User: My starting design is a minibinder against bacteriohemerythrin from Arenimonas. How does it sit on the target?

Starting design: QNSSEKIKKYLERAPEAFVKALRSDDPEEVMKEMMEFLEEAMKNDDKNSFFAKVIRRFLRKILEFIKKMLQ

Target: MQILVWNDGLDIGIDVIDGQHRTIADNLNRLARARHGGGSDEVAQVFEQTADYALFHFGFEESLLEEAGYELLDSHRRAHAVFIDRVRALQDRFRAGEDTSEALHALLADWLFNHIRHEDRAYVDAVRAYMGATRN

Co-folded model of the target and the binder:
Amino acid sequence: MQILVWNDGLDIGIDVIDGQHRTIADNLNRLARARHGGGSDEVAQVFEQTADYALFHFGFEESLLEEAGYELLDSHRRAHAVFIDRVRALQDRFRAGEDTSEALHALLADWLFNHIRHEDRAYVDAVRAYMGATRN
Amino acid sequence: QNSSEKIKKYLERAPEAFVKALRSDDPEEVMKEMMEFLEEAMKNDDKNSFFAKVIRRFLRKILEFIKKMLQ
Repeated sequence: MQILVWNDGLDIGIDVIDGQHRTIADNLNRLARARHGGGSDEVAQVFEQTADYALFHFGFEESLLEEAGYELLDSHRRAHAVFIDRVRALQDRFRAGEDTSEALHALLADWLFNHIRHEDRAYVDAVRAYMGATRN
Repeated sequence: QNSSEKIKKYLERAPEAFVKALRSDDPEEVMKEMMEFLEEAMKNDDKNSFFAKVIRRFLRKILEFIKKMLQ
């Protein structure tokens, strides 16, 4: 498994989302290290933390977009739904005794970089416009 | 501003609270903790701010999910 190197070019400009994206990358690196140097209990713990955090991120991001009234929310949800189903399937197989840690790492690493580049940047202007229009 | 920084701190802790809730063997304790977290976020001067509304929407979805699991 590859160690992911984060760069500032992946930040989309919404601090809480950027932090969540960085945490996913950090968790993927923890999973890679645990698989090569840790015991089976550590791998299982890091696997579940990584998968659960990704599922959390998808749900949080959708709530953010829903609150902002993002026009393409349904398209964004459909992209998430594909990855959510795949993450949960890998979790189920892992809990049944199959080592799906490499598959989870590949899935989320591919998602993280492609999703940020193509989907998450698309909503930034809409979210910022809503934040600017909402008086505190 | 202190209010903005307070909301940012709550947003940084939400992922841990969510993961803890997913793994809890005591759903009533999780529900209580989530309600307390929501109430604290809602009492702030920023309770109608964008991120406070996002937190509320997200926590409501979690609570609805937990209620389904209890049935």

Reply: It lays helices 1 and 3 across a mostly helical surface. The binder's L11, P15, F18, V54 and F58 cover an aromatic patch formed by the target's Y53, F56 and F60, while binder F50 and F51 meet neighboring hydrophobic residues. Around them, the binder's K8, R23, R57 and K61 form salt bridges with acidic target side chains. All structures and outcomes here come from computed models of the complex, not from measurements.

User: What does K43N do?

Reply: Binder K43 sits in helix 2 and has no consistent contact with the target. The substitution is predicted to be harmless, and the starting design remains the baseline, the best design so far. Asparagine makes no lasting contact either, which probably explains why the charge is dispensable.

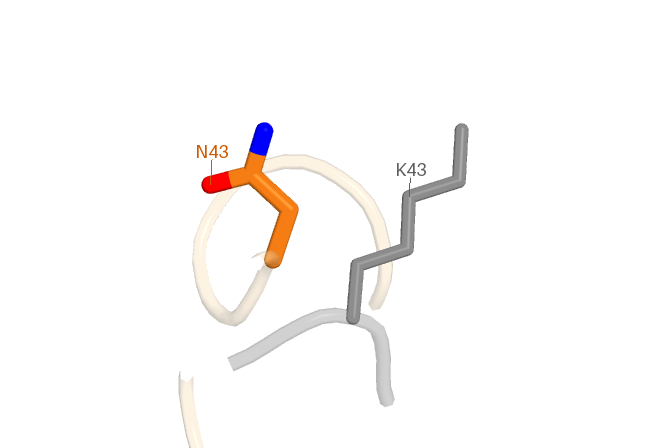
K43N is shown with the old side chain gray and the new one orange; target residues, blue in other close-ups, are too distant to appear. In every panel, a dashed line is a polar contact in that particular model; the description keeps to bonds found in a majority of the models.

User: What about L22K?

Reply: L22, in the binder's helix 1, rests against target D52. Predicted affinity is essentially unchanged, so leucine stays. The lysine forms a salt bridge with D52, perhaps gaining about as much as it gives up in packing.

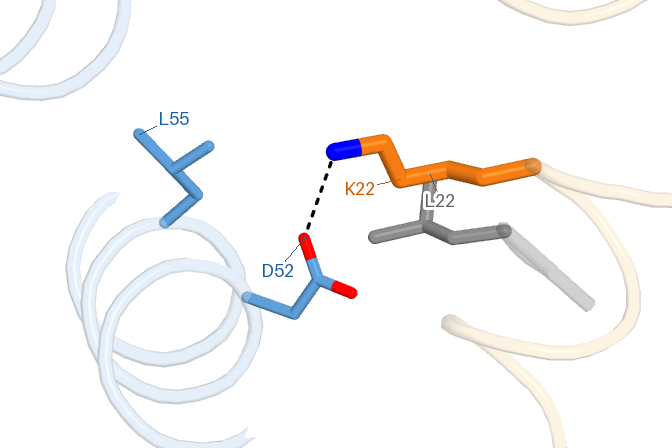
L22K is shown beside target D52 and L55.

User: How does F51M fare?

Reply: F51, in helix 3, touches the target's V16 and M131. This variant comes out ahead in the prediction and becomes the baseline. Methionine keeps only the V16 contact, so added contacts do not explain the gain. A slimmer, nonaromatic side chain may simply fit this spot more comfortably than a rigid ring.

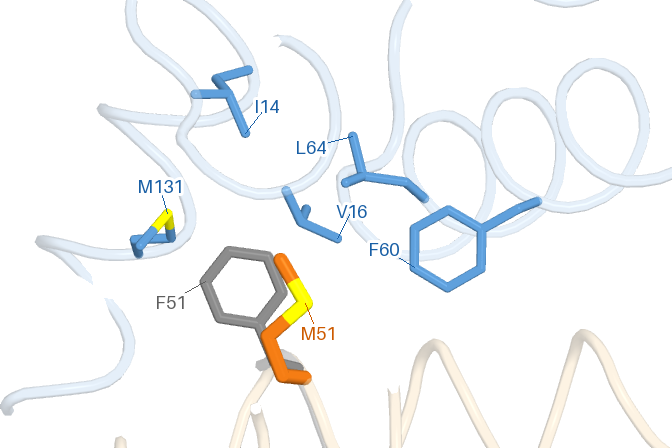
F51M is shown among target I14, V16, F60, L64 and M131.

User: And adding S49M?

Reply: S49 lies in a binder loop, without a stable target contact. The predicted effect is negative, and serine is kept. Methionine finds no steady partner, and binder R57 stops packing against target E67. The substitution might disturb the way the loop leads into helix 3 in this design, but that is uncertain.

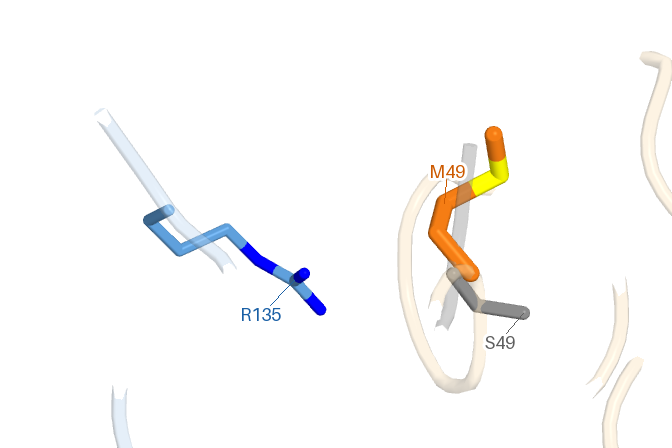
S49M is shown with target R135.

User: What happens with R57H?

Reply: From helix 3, R57 lies against the target's S63, E66 and E67 and forms salt bridges with both glutamates. Histidine is expected to reduce affinity and is not adopted. It still touches S63 and E66, with a hydrogen bond to the latter, but both salt bridges disappear. These adjacent acids probably suit a long, positive side chain better than a short, largely neutral one.

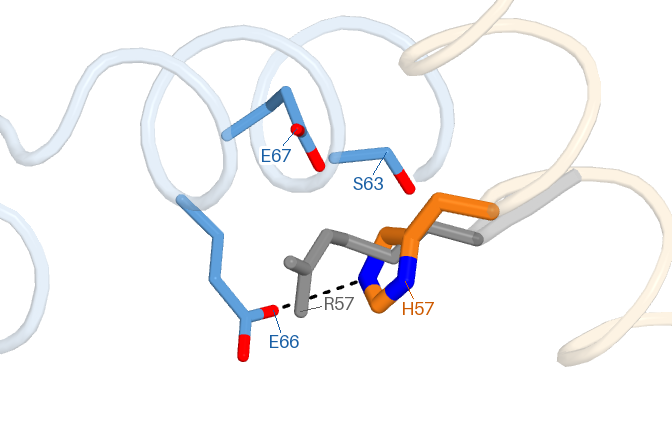
R57H is shown next to target S63, E66 and E67.

User: How about R23L?

Reply: In the baseline, R23 of helix 1 leans on target E48 and forms salt bridges with E48 and D52, close to the like charge of target R95. The variant comes out behind in the prediction and is dropped. It has no reliably modeled placement, so its contacts are unknown. Losing the charge pairing is a plausible cause.

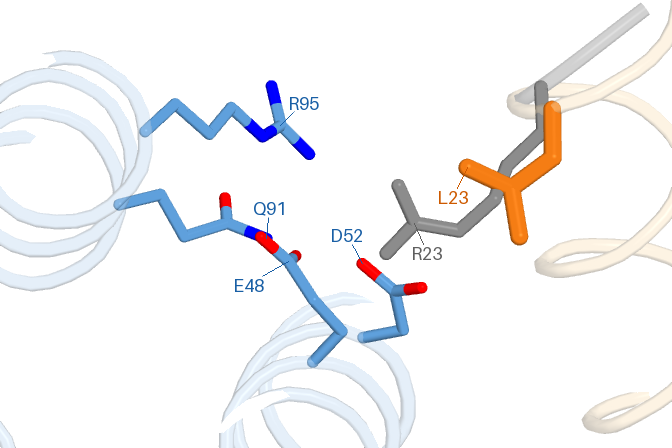
R23L, laid onto the earlier design's pose, is shown with target E48, D52, Q91 and R95.

User: What is the prediction for F50L?

Reply: F50, in helix 3, nestles among the target's L64, E67, A68, V127, Y130 and M131. Predicted affinity decreases, so phenylalanine stays. How the variant sits is uncertain, but leucine, though hydrophobic, may be too small to span this broad pocket.

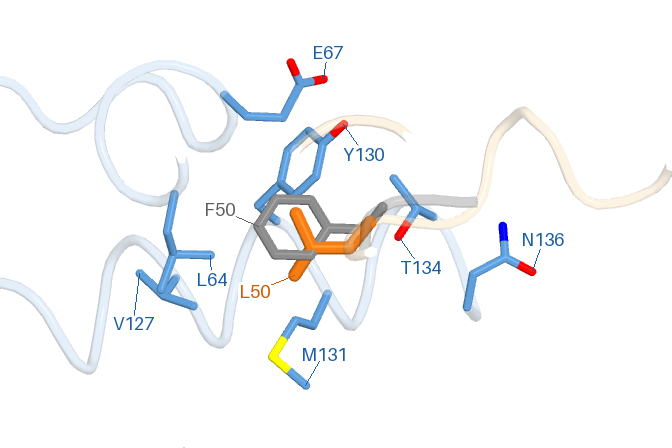
F50L is shown with target residues including L64, E67, V127, Y130 and M131.

User: And K53R?

Reply: K53, also in helix 3, lies against target E67. The two designs come out level in the prediction, and lysine is retained. Arginine keeps the packing and adds a salt bridge to E67. That glutamate already pairs with binder R57, so another positive partner may add little.

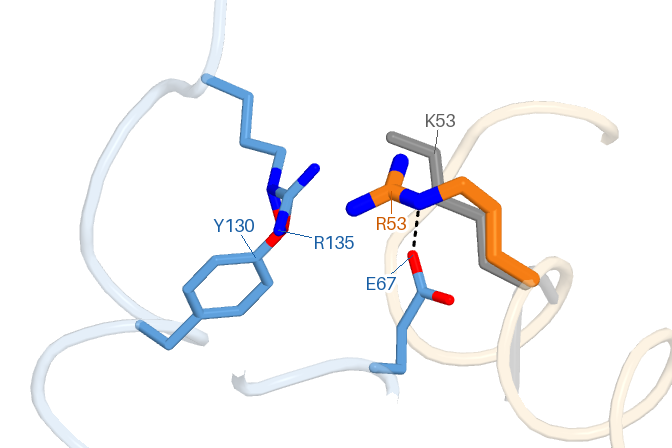
K53R is shown near target E67, Y130 and R135.

User: What does R23Y do?

Reply: It replaces the helix 1 arginine that pairs with target E48 and D52. The substitution is predicted to be harmful and is left out. Tyrosine only grazes target R95 and replaces neither salt bridge. Together with R23L, this suggests that attraction to the two acids outweighs any repulsion from R95.

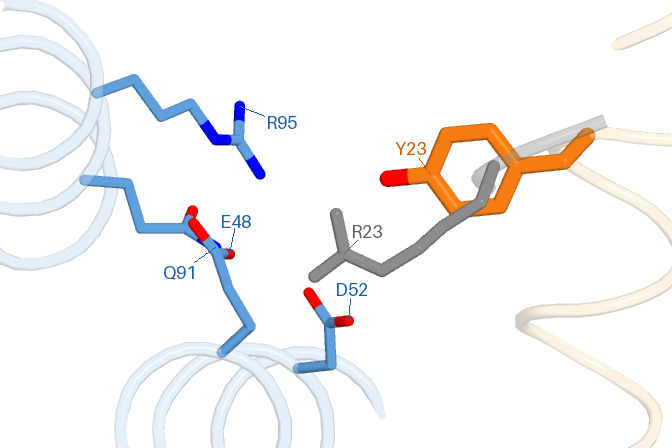
R23Y is shown with target E48, D52, Q91 and R95.

User: How does F58A compare?

Reply: Binder F58, in helix 3, covers the target's F56, G59 and F60. The predicted effect is negative, so the baseline holds. The variant cannot be placed on the target with confidence. Because glycine has no side chain, G59 probably leaves a hollow that a ring can fill and alanine cannot.

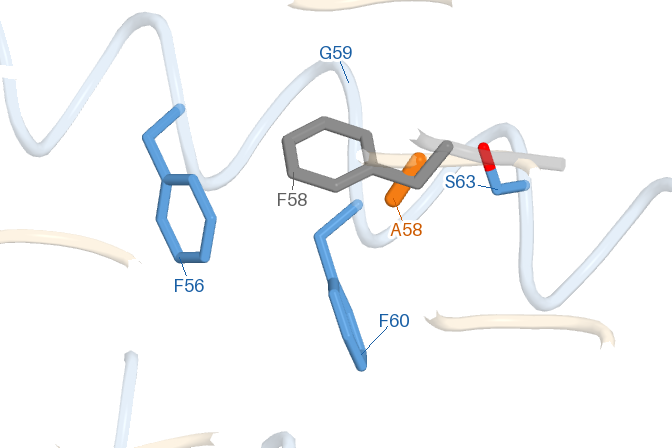
F58A is shown against target F56, G59, F60 and S63.

User: What about M69W?

Reply: M69, near the end of helix 3, has no persistent target contact in this baseline. Tryptophan is expected to leave affinity about where it is and is not carried forward. It reaches target I84, while binder F65 and L70 gain contacts with target I84 and R88, respectively. These additions at the edge of the interface apparently contribute little.

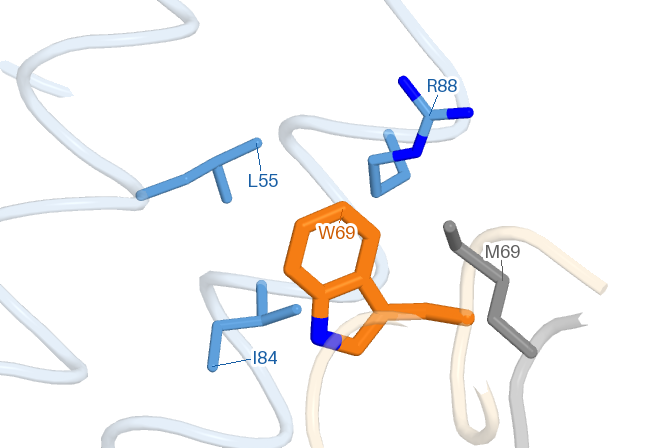
M69W is shown with target L55, I84 and R88, the old binder laid onto the new pose.

User: And V19I?

Reply: V19, in helix 1, touches target D52. The predicted effect is neutral, and valine remains. Isoleucine meets the same aspartate, and its extra carbon seems to find nothing new to pack against.

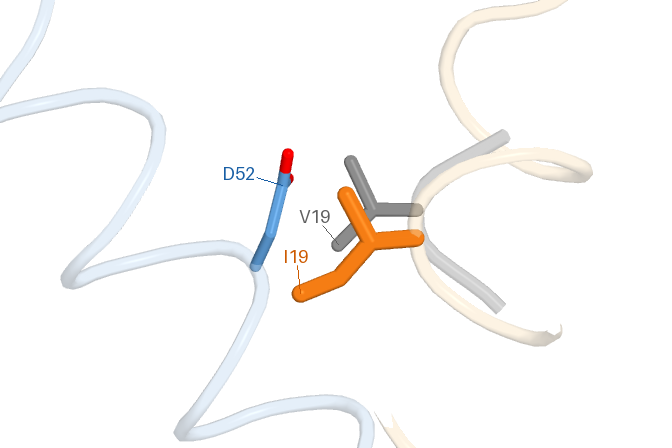
V19I is shown beside target D52.

User: What happens with M51I?

Reply: M51, the methionine introduced in helix 3, rests on target V16. Isoleucine is predicted to be harmless but offers no advantage, so methionine stays. The new side chain only brushes V16. This fits the idea that the earlier gain comes from removing the ring more than from anything particular to methionine.

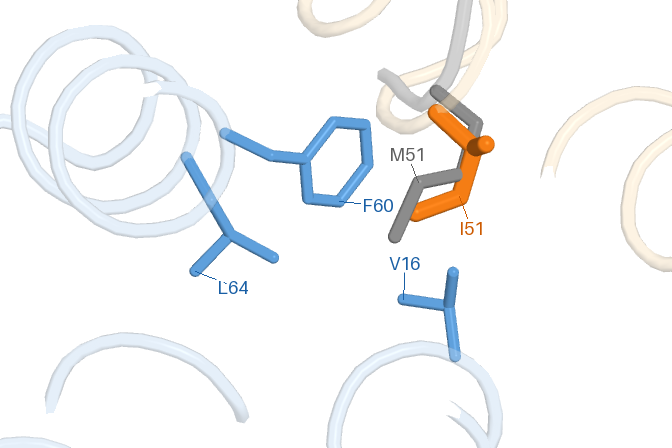
M51I is shown with target V16, F60 and L64.

User: How does F50V fare?

Reply: Binder F50 occupies the pocket lined by target L64, E67, A68, V127, Y130 and M131. Valine comes out behind in the prediction and is set aside. As with leucine, no dependable binding arrangement emerges. Both results suggest that this pocket calls for the size or flat face of a ring as well as hydrophobicity.

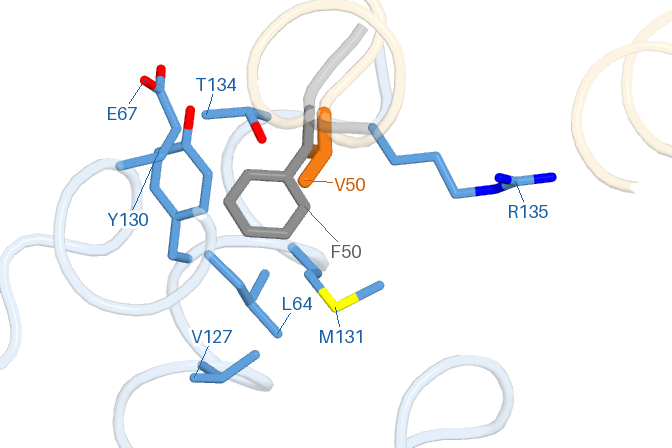
F50V is shown with target residues including L64, E67, V127, Y130 and M131.

User: What about P15F?

Reply: P15, in helix 1, sits against the target's Y53 and F56. Predicted affinity increases by a large margin, making F51M+P15F the baseline. Phenylalanine keeps both contacts and adds target D52. Elsewhere, binder F58, I62 and F65 gain contacts with target S63, F56 and I84, respectively, while binder L11 loses target V16. The ring probably covers the aromatic patch more fully, and removing a proline may also make the helix more regular. This variant cannot separate the two effects.

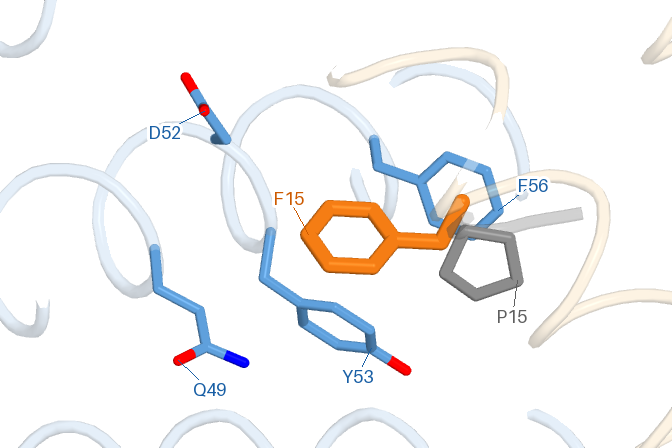
P15F is shown with target Q49, D52, Y53 and F56.

User: What does F58Y do on that baseline?

Reply: Binder F58 now contacts the target's F56, G59, F60 and S63. Tyrosine is expected to reduce affinity, so phenylalanine is kept. The new ring retains those contacts and adds a hydrogen bond to the backbone of target F56, and binder L11 regains target V16. However, binder I62, F65 and M69 lose their respective contacts with target F56, I84 and R88. Making room for the hydroxyl may ease the end of helix 3 away from the target.

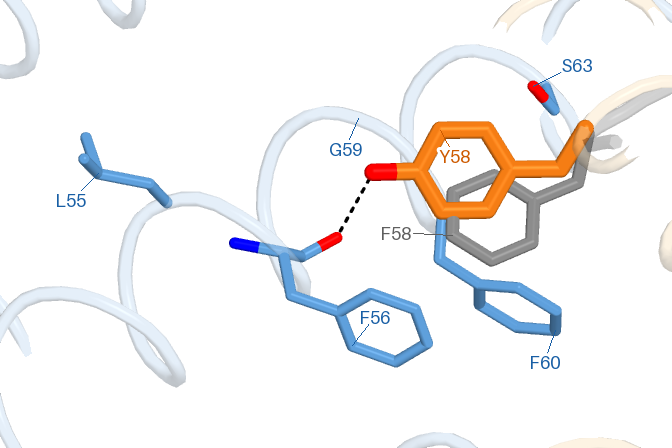
F58Y is shown against target L55, F56, G59, F60 and S63.

User: And S49M, with F15 in place?

Reply: The binder's loop serine still has no regular partner on the target. This time predicted affinity hardly moves, and the baseline stands. Methionine again makes no stable contact. Binder F65 gains the target's F58 and G59, binder M69 gains target I84, and binder I62 loses target F56. The earlier penalty seems to depend on the surrounding design, though the contacts do not show why.

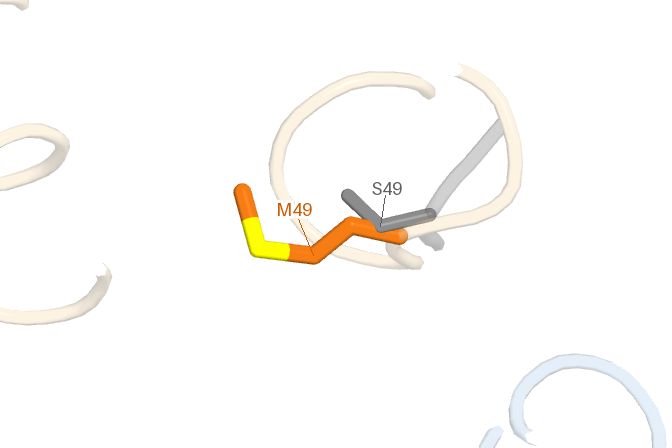
S49M is shown with no target residue near enough to draw.

User: How about I62L?

Reply: I62, in helix 3, touches target F56. The prediction puts the variant on a par with the baseline, which keeps its isoleucine. Leucine also touches F56, while binder F18 loses its contact with target L55. Either of these similarly sized hydrophobic side chains appears to serve.

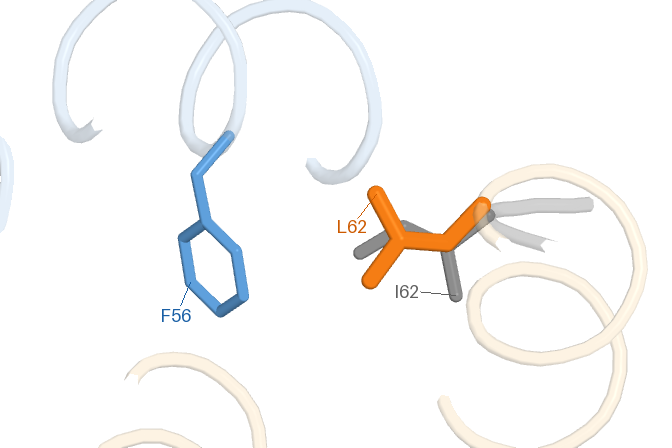
I62L is shown beside target F56.

User: Which design is best overall, and what does this target want from a binder?

Reply: The best is P15F+F51M, which comes out far ahead of the starting design in the prediction and has a confidently modeled interface.

Final design: QNSSEKIKKYLERAFEAFVKALRSDDPEEVMKEMMEFLEEAMKNDDKNSFMAKVIRRFLRKILEFIKKMLQ

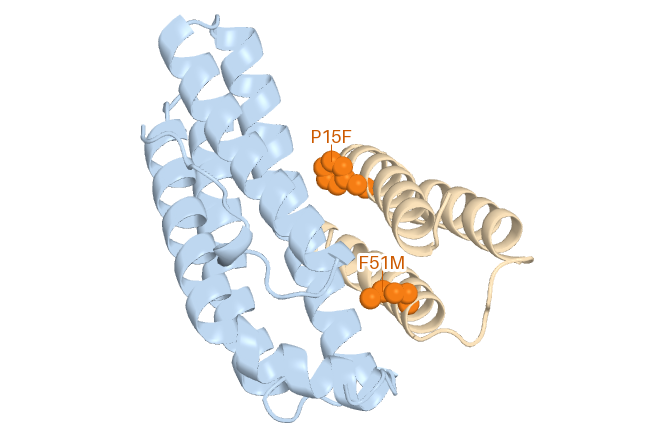
The final complex is shown with the target pale blue, the binder pale orange and the side chains changed by P15F+F51M as orange spheres.

The predictions favor an aromatic center flanked by positive charges. Phenylalanine suits three binder positions: 15, against target Y53 and F56; 58, over target G59 and its aromatic neighbors; and 50, in the pocket around target L64, V127, Y130 and M131. Binder position 51 does better with a nonaromatic hydrophobic side chain, methionine or isoleucine. Arginine is favored at binder position 23, facing target E48 and D52, and at 57, facing target E66 and E67.

The same predictions argue against shrinking binder F50 or F58, adding a hydroxyl to F58, or giving up the charge of R23 or R57. The substitutions tried at binder positions 19, 22, 43, 53, 62 and 69 are tolerated without predicted benefit, even where they add a salt bridge or extra packing, and methionine at 49 is neutral at best.